Side-chain swaps in a minibinder against ribosome-binding factor A

The target is ribosome-binding factor A from Gammaproteobacteria.

Target sequence: MQGVDRTRRVAQAIAEELPAALREVKDPRVTGLITIHGVTVSRDLGVAKVRFDVLGGADTAAAVAGLHHAAGFLRSRLATALRLRRMPELRFELDPPSRIEDLLRRIGAEGGAA

Starting binder: DDDEEFLHALLVFAEQLEGMEVEESPNGKFIVNIYLDGKDGLKEIQGIFKNKKEAEEYAEKVEKKLEKILSQ

Folding the sequences together gives this model.
């Protein structure tokens, strides 16, 4: 089971470092409430599936597009921070928000969206 | 109904909230970091804003909601 343990360790490391890496994304479309719900890594370490949501930005589709555009930067940033020789390709998948995330979106929308 | 669900979610949020801070990112964006400790462990929600005014206004809105429910 050594291979399964490694993929889980890599997935956890990515999930823990990804918020810090997101702070460094320059793409102006990446705005809103962003939450990483989890990361899973394929057995061959080729792909990391990042489940997330983004709420409350000016345009959710634009924010998702911005994250996709930043995927190469994020991959390189994580590879350096985690010292991984084999860094998975990042695939971002939009996930349903929790009740707290939706609450936080609604608070942000009060008066400000007008 | 929606008001009751909103209030319930706010109470759960207040119970789980460990901290909230506003910081400037290296790129000049502003981030409201929200730290939660719930049944699934620690969680971090990042509100990413283009400028300081938006981030601080957001943080103030959250703080005002919490003040109302926790002090009343």
């Amino acid at each position: 089971m050594q291979g399964v343990d490694r993929t889980r360790r890599v997935a956890q490391a990515i999930a823990e470092e990804l918020p810090a890496a997101l702070r460094e994304v320059k793409d102006p479309r990446v705005t809103g409430l962003i939450t990483i719900h989890g990361v899973t890594v394929s057995r061959d370490l080729g792909v990391a599936k990042v489940r997330f949501d983004v709420l409350g930005g000016a345009d959710t589709a634009a924010a998702v597009a911005g994250l996709h555009h930043a995927a190469g930067f994020l991959r390189s940033r994580l590879a350096t921070a985690l010292r991984l020789r084999r860094m998975p390709e990042l695939r971002f998948e939009l996930d349903p928000p929790s009740r707290i995330e939706d609450l936080l979106r609604r608070i942000g929308a009060e008066g400000g969206a007008a | 109904d929606d008001d009751e669900e909103f209030l319930h979610a706010l109470l759960v949020f207040a119970e789980q909230l460990e901290g909230m801070e506003v910081e400037e990112s290296p790129n000049g964006k502003f981030i409201v970091n929200i730290y939660l400790d719930g049944k699934d462990g620690l969680k971090e929600i990042q509100g990413i804003f283009k400028n300081k005014k938006e981030a601080e206004e957001y943080a103030e809105k959250v703080e005002k909601k919490l003040e109302k429910i926790l002090s009343q």

Every structure and binding outcome described here is a computational prediction, not a measurement.

1. The first variant makes two swaps, N27S and Q46L, in the starting binder, our initial baseline. The binder's loop residue Asn27 hydrogen-bonds to the backbone of target Glu24 and Val25, while Gln46, in strand 3, does the same at target Pro19. The predicted effect is strongly negative. No reliable bound arrangement emerges, possibly because those bonds are disrupted, though the pair alone cannot show which swap matters.

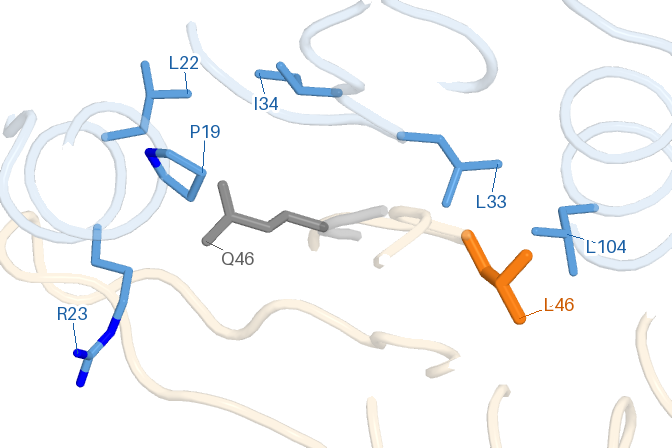
Q46L overlaid on the baseline pose near target Pro19 and Ile34, with the old side chain gray, the new one orange and target residues blue. These views use one predicted model apiece and draw its polar contacts as dashes; a bond that most other predictions lack is treated as absent in the text.

2. N27Y and Q46F put aromatic rings at the same two backbone-bonding positions. This variant underperforms badly in silico. Tyr27 rests against target Glu24 and Lys26, and Phe46 against Pro19, Leu22 and Ile34, keeping its main-chain bond to Ile34. The side-chain hydrogen bonds are gone, and nonpolar contact seems a poor substitute.

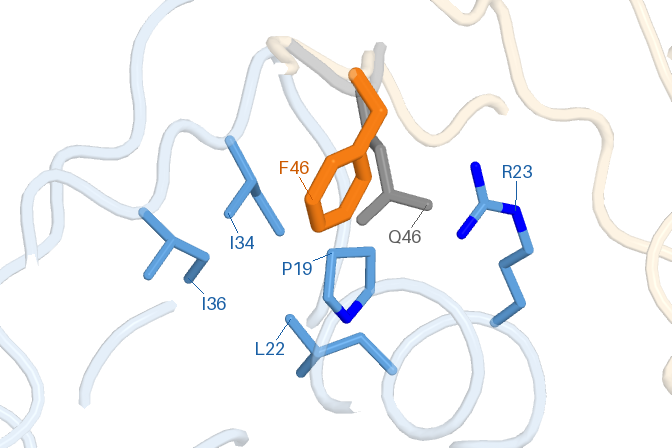
Q46F beside target Pro19, Leu22 and Ile34.

3. I31V shortens a strand 2 residue touching target Arg23. Alongside it, Y58Q replaces a helix 2 tyrosine that contacts target Leu33, Leu104 and Gly108 and hydrogen-bonds to the Leu104 backbone. The result is a large predicted loss, with no dependable placement of the binder. Removing a ring that bridges a target strand and helix is a plausible cause, but neither swap is isolated.

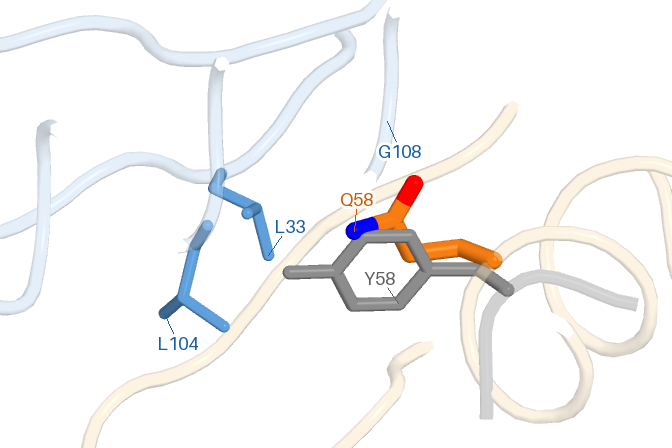
Y58Q with target Leu33, Leu104 and Gly108.

4. Q46L now comes alone, replacing the amide that bonds to the backbone of target Pro19. It is expected to reduce affinity sharply, and the complex is uncertain. This swap therefore suffices for a loss like that of variant 1, probably because leucine's side chain cannot donate a hydrogen bond.

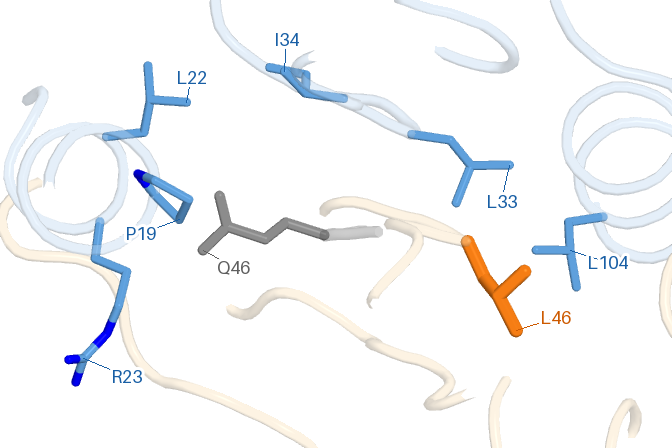
Q46L superimposed on the baseline pose, among target Pro19, Leu22 and Ile34.

5. I45L changes a strand 3 residue lying against target Thr35 and Leu104. The variant underperforms by a wide margin in silico. Leu45 keeps Thr35 but loses Leu104, and binder Tyr58 parts from target Leu33. Since the two side chains are isomers, the fit likely depends on where the chain branches.

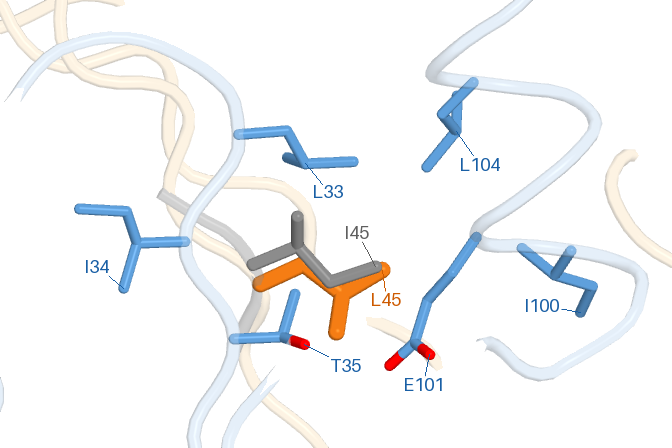
I45L near target Thr35, Glu101 and Leu104.

6. In binder helix 1, L10V trims a side chain that meets target Leu103. A large predicted loss follows. Val10 still reaches Leu103, and only the contact between binder Lys43 and target Thr35 disappears, which explains little. Valine's weaker preference for helices may contribute.

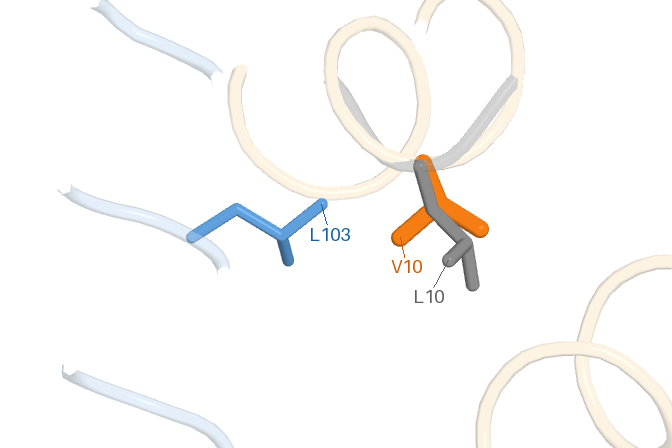
L10V facing target Leu103.

7. D1S alters the binder's N-terminus, which has no steady target contact, and A9N alters a helix 1 residue touching target Leu103. The predicted effect is positive, and both swaps enter the baseline. Ser1 still has no steady partner and Asn9 stays against Leu103, while binder Asn27 loses its bond to target Val25. These contacts do not explain the gain, and neither swap can take sole credit.

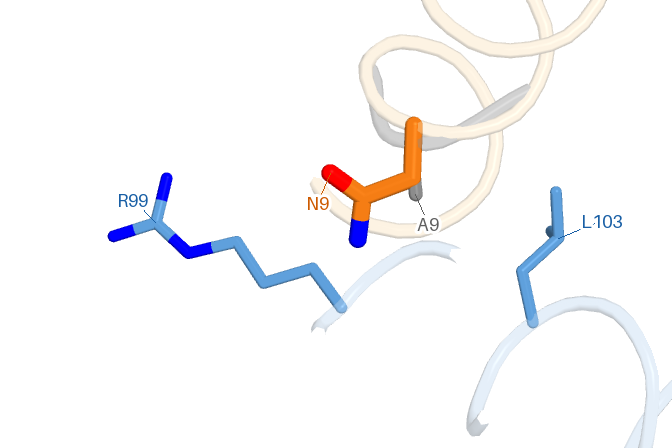
A9N beside target Arg99 and Leu103.

8. E44N and I48V both fall in strand 3. In the current baseline, Glu44 forms a salt bridge with target Arg23, and Ile48 nestles against target Val30, Thr31 and Ile34. Predicted binding is essentially unchanged, so neither is kept. Asn44 hydrogen-bonds to Arg23, while Val48 retains Thr31 and the main-chain bond to target Gly32. Together with a restored bond from binder Asn27 to target Val25, that may offset the lost packing.

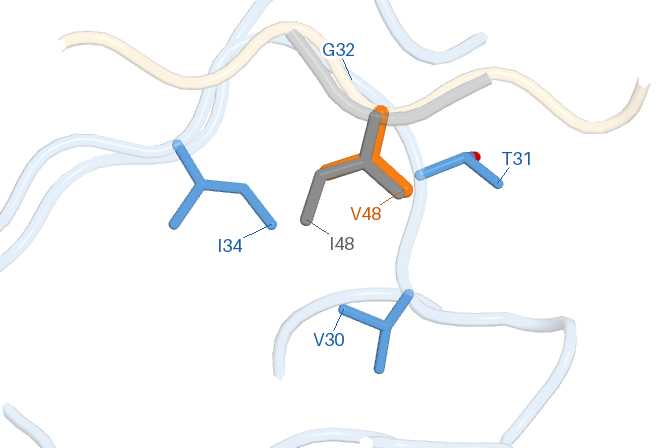
I48V with target Val30, Thr31, Gly32 and Ile34.

9. K29Q replaces the strand 2 lysine that hydrogen-bonds to the target backbone at Val25, Asp27 and Val30. The swap is expected to reduce affinity greatly. Gln29 only grazes that loop. A shorter, neutral amide probably cannot stand in for an ammonium group surrounded by backbone carbonyls.

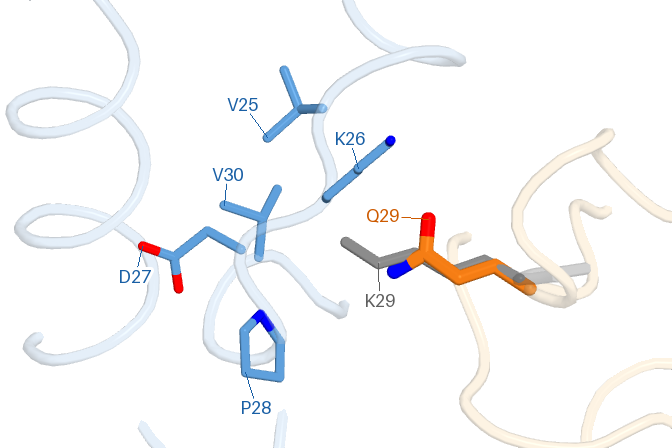
K29Q at target Val25, Asp27 and Val30.

10. S25L enlarges a strand 1 residue that only brushes target Arg23. The predicted effect is strongly negative. Leu25 does lean on Arg23, but binder Asn27 leaves target Glu24 and Lys26 and bonds to the Arg23 backbone instead. The added bulk may push the binder's loop out of position.

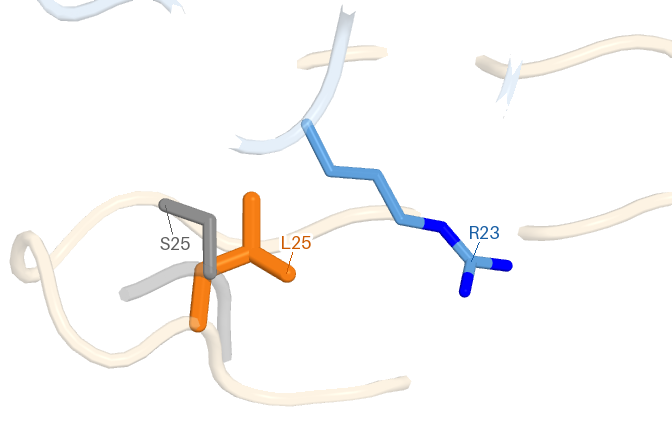
S25L next to target Arg23.

11. K29H and Q46Y change the lysine bonded to the target's Val25–Val30 loop and the glutamine bonded to target Pro19. The pair underperforms severely in silico and yields no trustworthy complex. Rigid rings presumably cannot place their donors where the flexible originals do, although each swap's share is unknown.

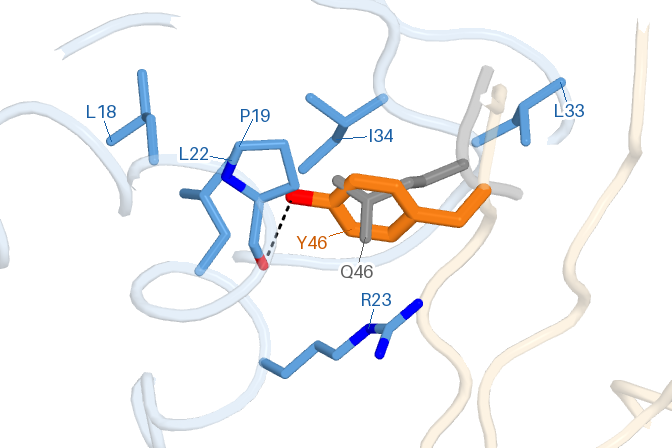
Q46Y among target Pro19, Leu22, Arg23 and Ile34.

12. F13W expands a helix 1 ring seated against target Leu103 and Leu104. The predicted loss is large, and the binder's position becomes uncertain. The indole may simply be too big for the space between the helices.

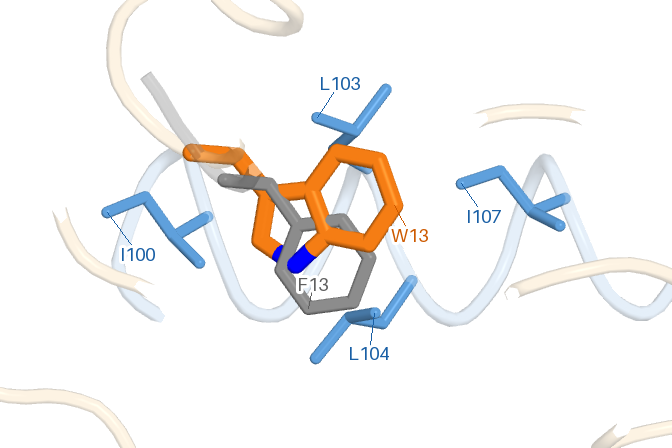
F13W with target Ile100, Leu103, Leu104 and Ile107.

13. I31V and I45L return as a pair. Binder Ile31 touches target Arg23, and Ile45 now meets target Thr35, Glu101 and Leu104. Affinity is expected to fall steeply. Val31 keeps its partner, whereas Leu45 holds only Thr35, and binder Leu36 loses target Ile100. Given variant 5, I45L could account for this by itself.

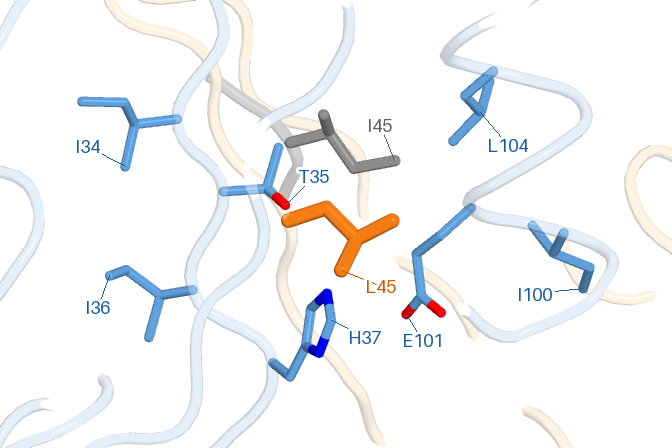
I45L amid target Thr35, Ile100, Glu101 and Leu104.

14. F6D replaces a helix 1 ring contacting target Leu103, Arg106 and Ile107, and N27V removes the amide bonded to the backbone of target Glu24. The predicted effect is about neutral, and the baseline stands. Asp6 keeps Leu103 and forms a salt bridge with Arg106, while Val27 lies against target Glu24 and Lys26. New contacts from binder Ser25 and Pro26 to target Arg23 may compensate for those lost, or the swaps may cancel each other.

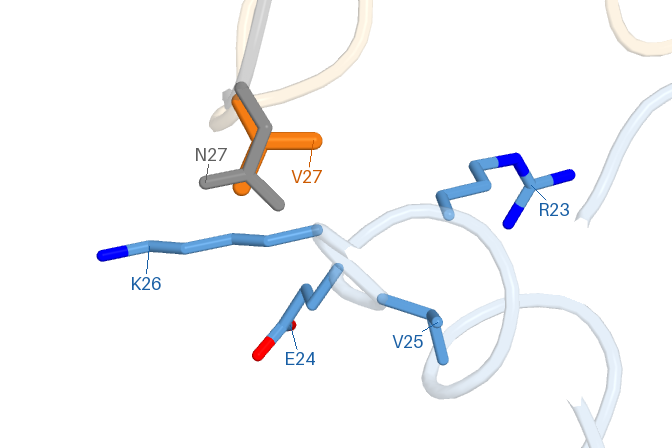
N27V alongside target Arg23, Glu24, Val25 and Lys26.

15. F13M exchanges the ring on target Leu103 and Leu104 for a flexible chain, and K61L replaces a helix 2 lysine bonded to the backbone of target Gly108. Together they bring a large predicted loss. Met13 reaches target Ile100 and both leucines, while Leu61 touches target Ile107 with no hydrogen bond. Losing either the ring's shape or the lysine's bond at the end of the target helix could be responsible.

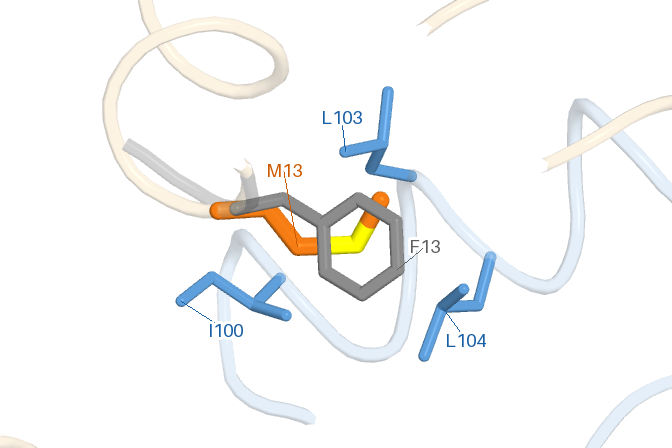
F13M against target Ile100, Leu103 and Leu104.

16. Q46L is tried on the updated baseline, where Gln46 still bonds to target Pro19. It again underperforms heavily in silico, without a well-defined binding mode. The apparent need for that amide persists with Ser1 and Asn9 in the binder.

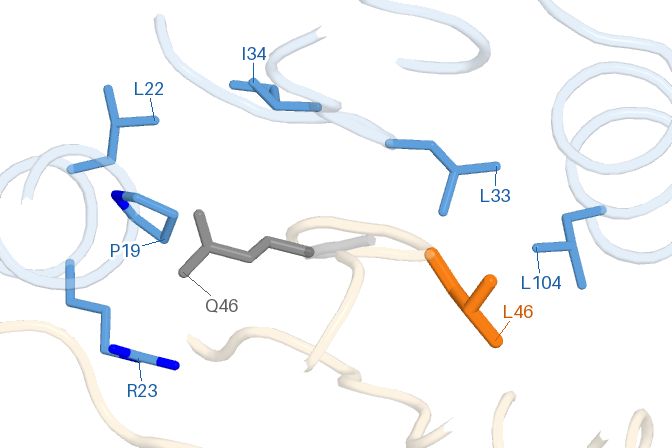
Q46L laid onto the baseline pose near target Pro19, Arg23 and Ile34.

17. E44R reverses the charge paired with target Arg23, and K61F replaces the lysine bonded to target Gly108. The predicted effect is sharply negative. Neither new side chain makes more than glancing contact, and binder Ile31 and Asn33 both lose Arg23. Repulsion between the arginines is a reasonable suspect, as is the missing lysine bond.

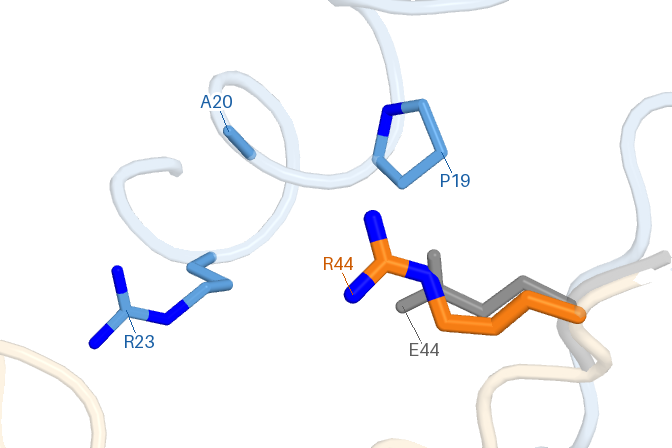
E44R near target Pro19, Ala20 and Arg23.

18. Y58R changes only the tyrosine spanning target Leu33, Leu104 and Gly108. It is expected to reduce affinity greatly, and no convincing complex results. As with glutamine in variant 3, a flexible polar chain seems ill suited to this largely nonpolar site.

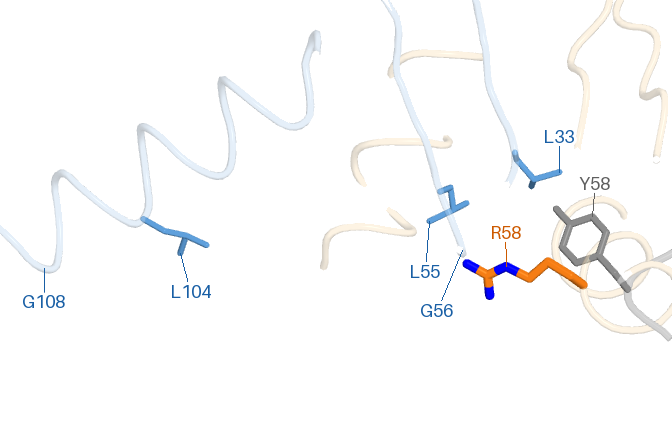
Y58R with target Leu33, Leu104 and Gly108.

19. E23M replaces a strand 1 glutamate that forms a salt bridge with target Arg23. The variant outperforms the baseline in silico and takes its place. Met23 lies against Arg23, which still has a salt bridge to binder Glu44 and a hydrogen bond to binder Asn33. With those polar partners present, nonpolar cover may serve the arginine better than another carboxylate.

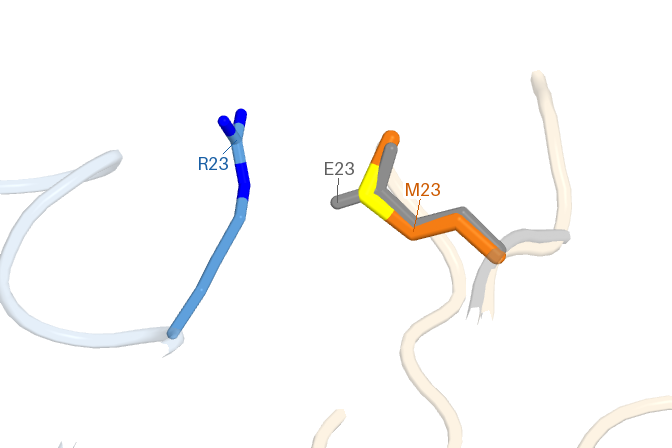
E23M beside target Arg23.

The best design overall carries D1S, A9N and E23M, a predicted gain over the start with a confidently modelled interface.

Final binder: SDDEEFLHNLLVFAEQLEGMEVMESPNGKFIVNIYLDGKDGLKEIQGIFKNKKEAEEYAEKVEKKLEKILSQ

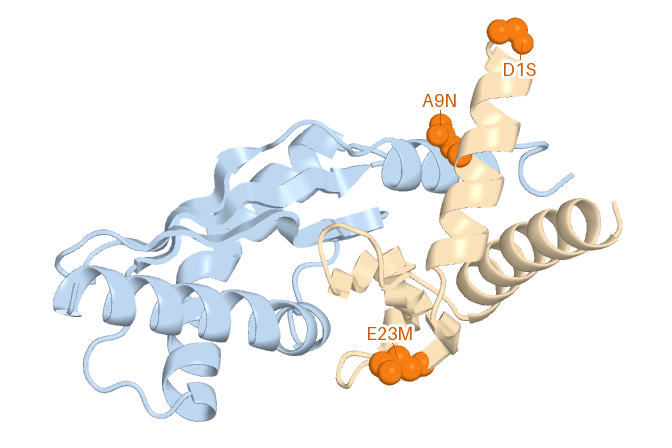
The final complex, with the target pale blue, the binder pale orange and the side chains changed by D1S, A9N and E23M as orange spheres.

For this target, the predictions favor a binder that hydrogen-bonds to exposed backbone. Keep binder Lys29 for the target's Val25–Val30 loop, Gln46 for target Pro19, and strand 3's main-chain pairing with target Gly32 and Ile34. Binder Lys61 also looks worth keeping, though it is only changed in pairs.

Around target Leu33, Leu103 and Leu104, they favor closely fitted hydrophobic shapes: binder Leu10, Phe13, Ile45 and Tyr58. Near target Arg23, they favor methionine at binder position 23 and an acidic or neutral polar side chain at 44. Binder positions 6, 27 and 48 tolerate some change, at least in particular pairings.

The changes to avoid, by these predictions, are trading the donors at binder positions 29 and 46 for other side chains, adding bulk at 13 or 25, and removing the ring at 58. Even swaps as conservative as I45L and L10V bring large predicted losses.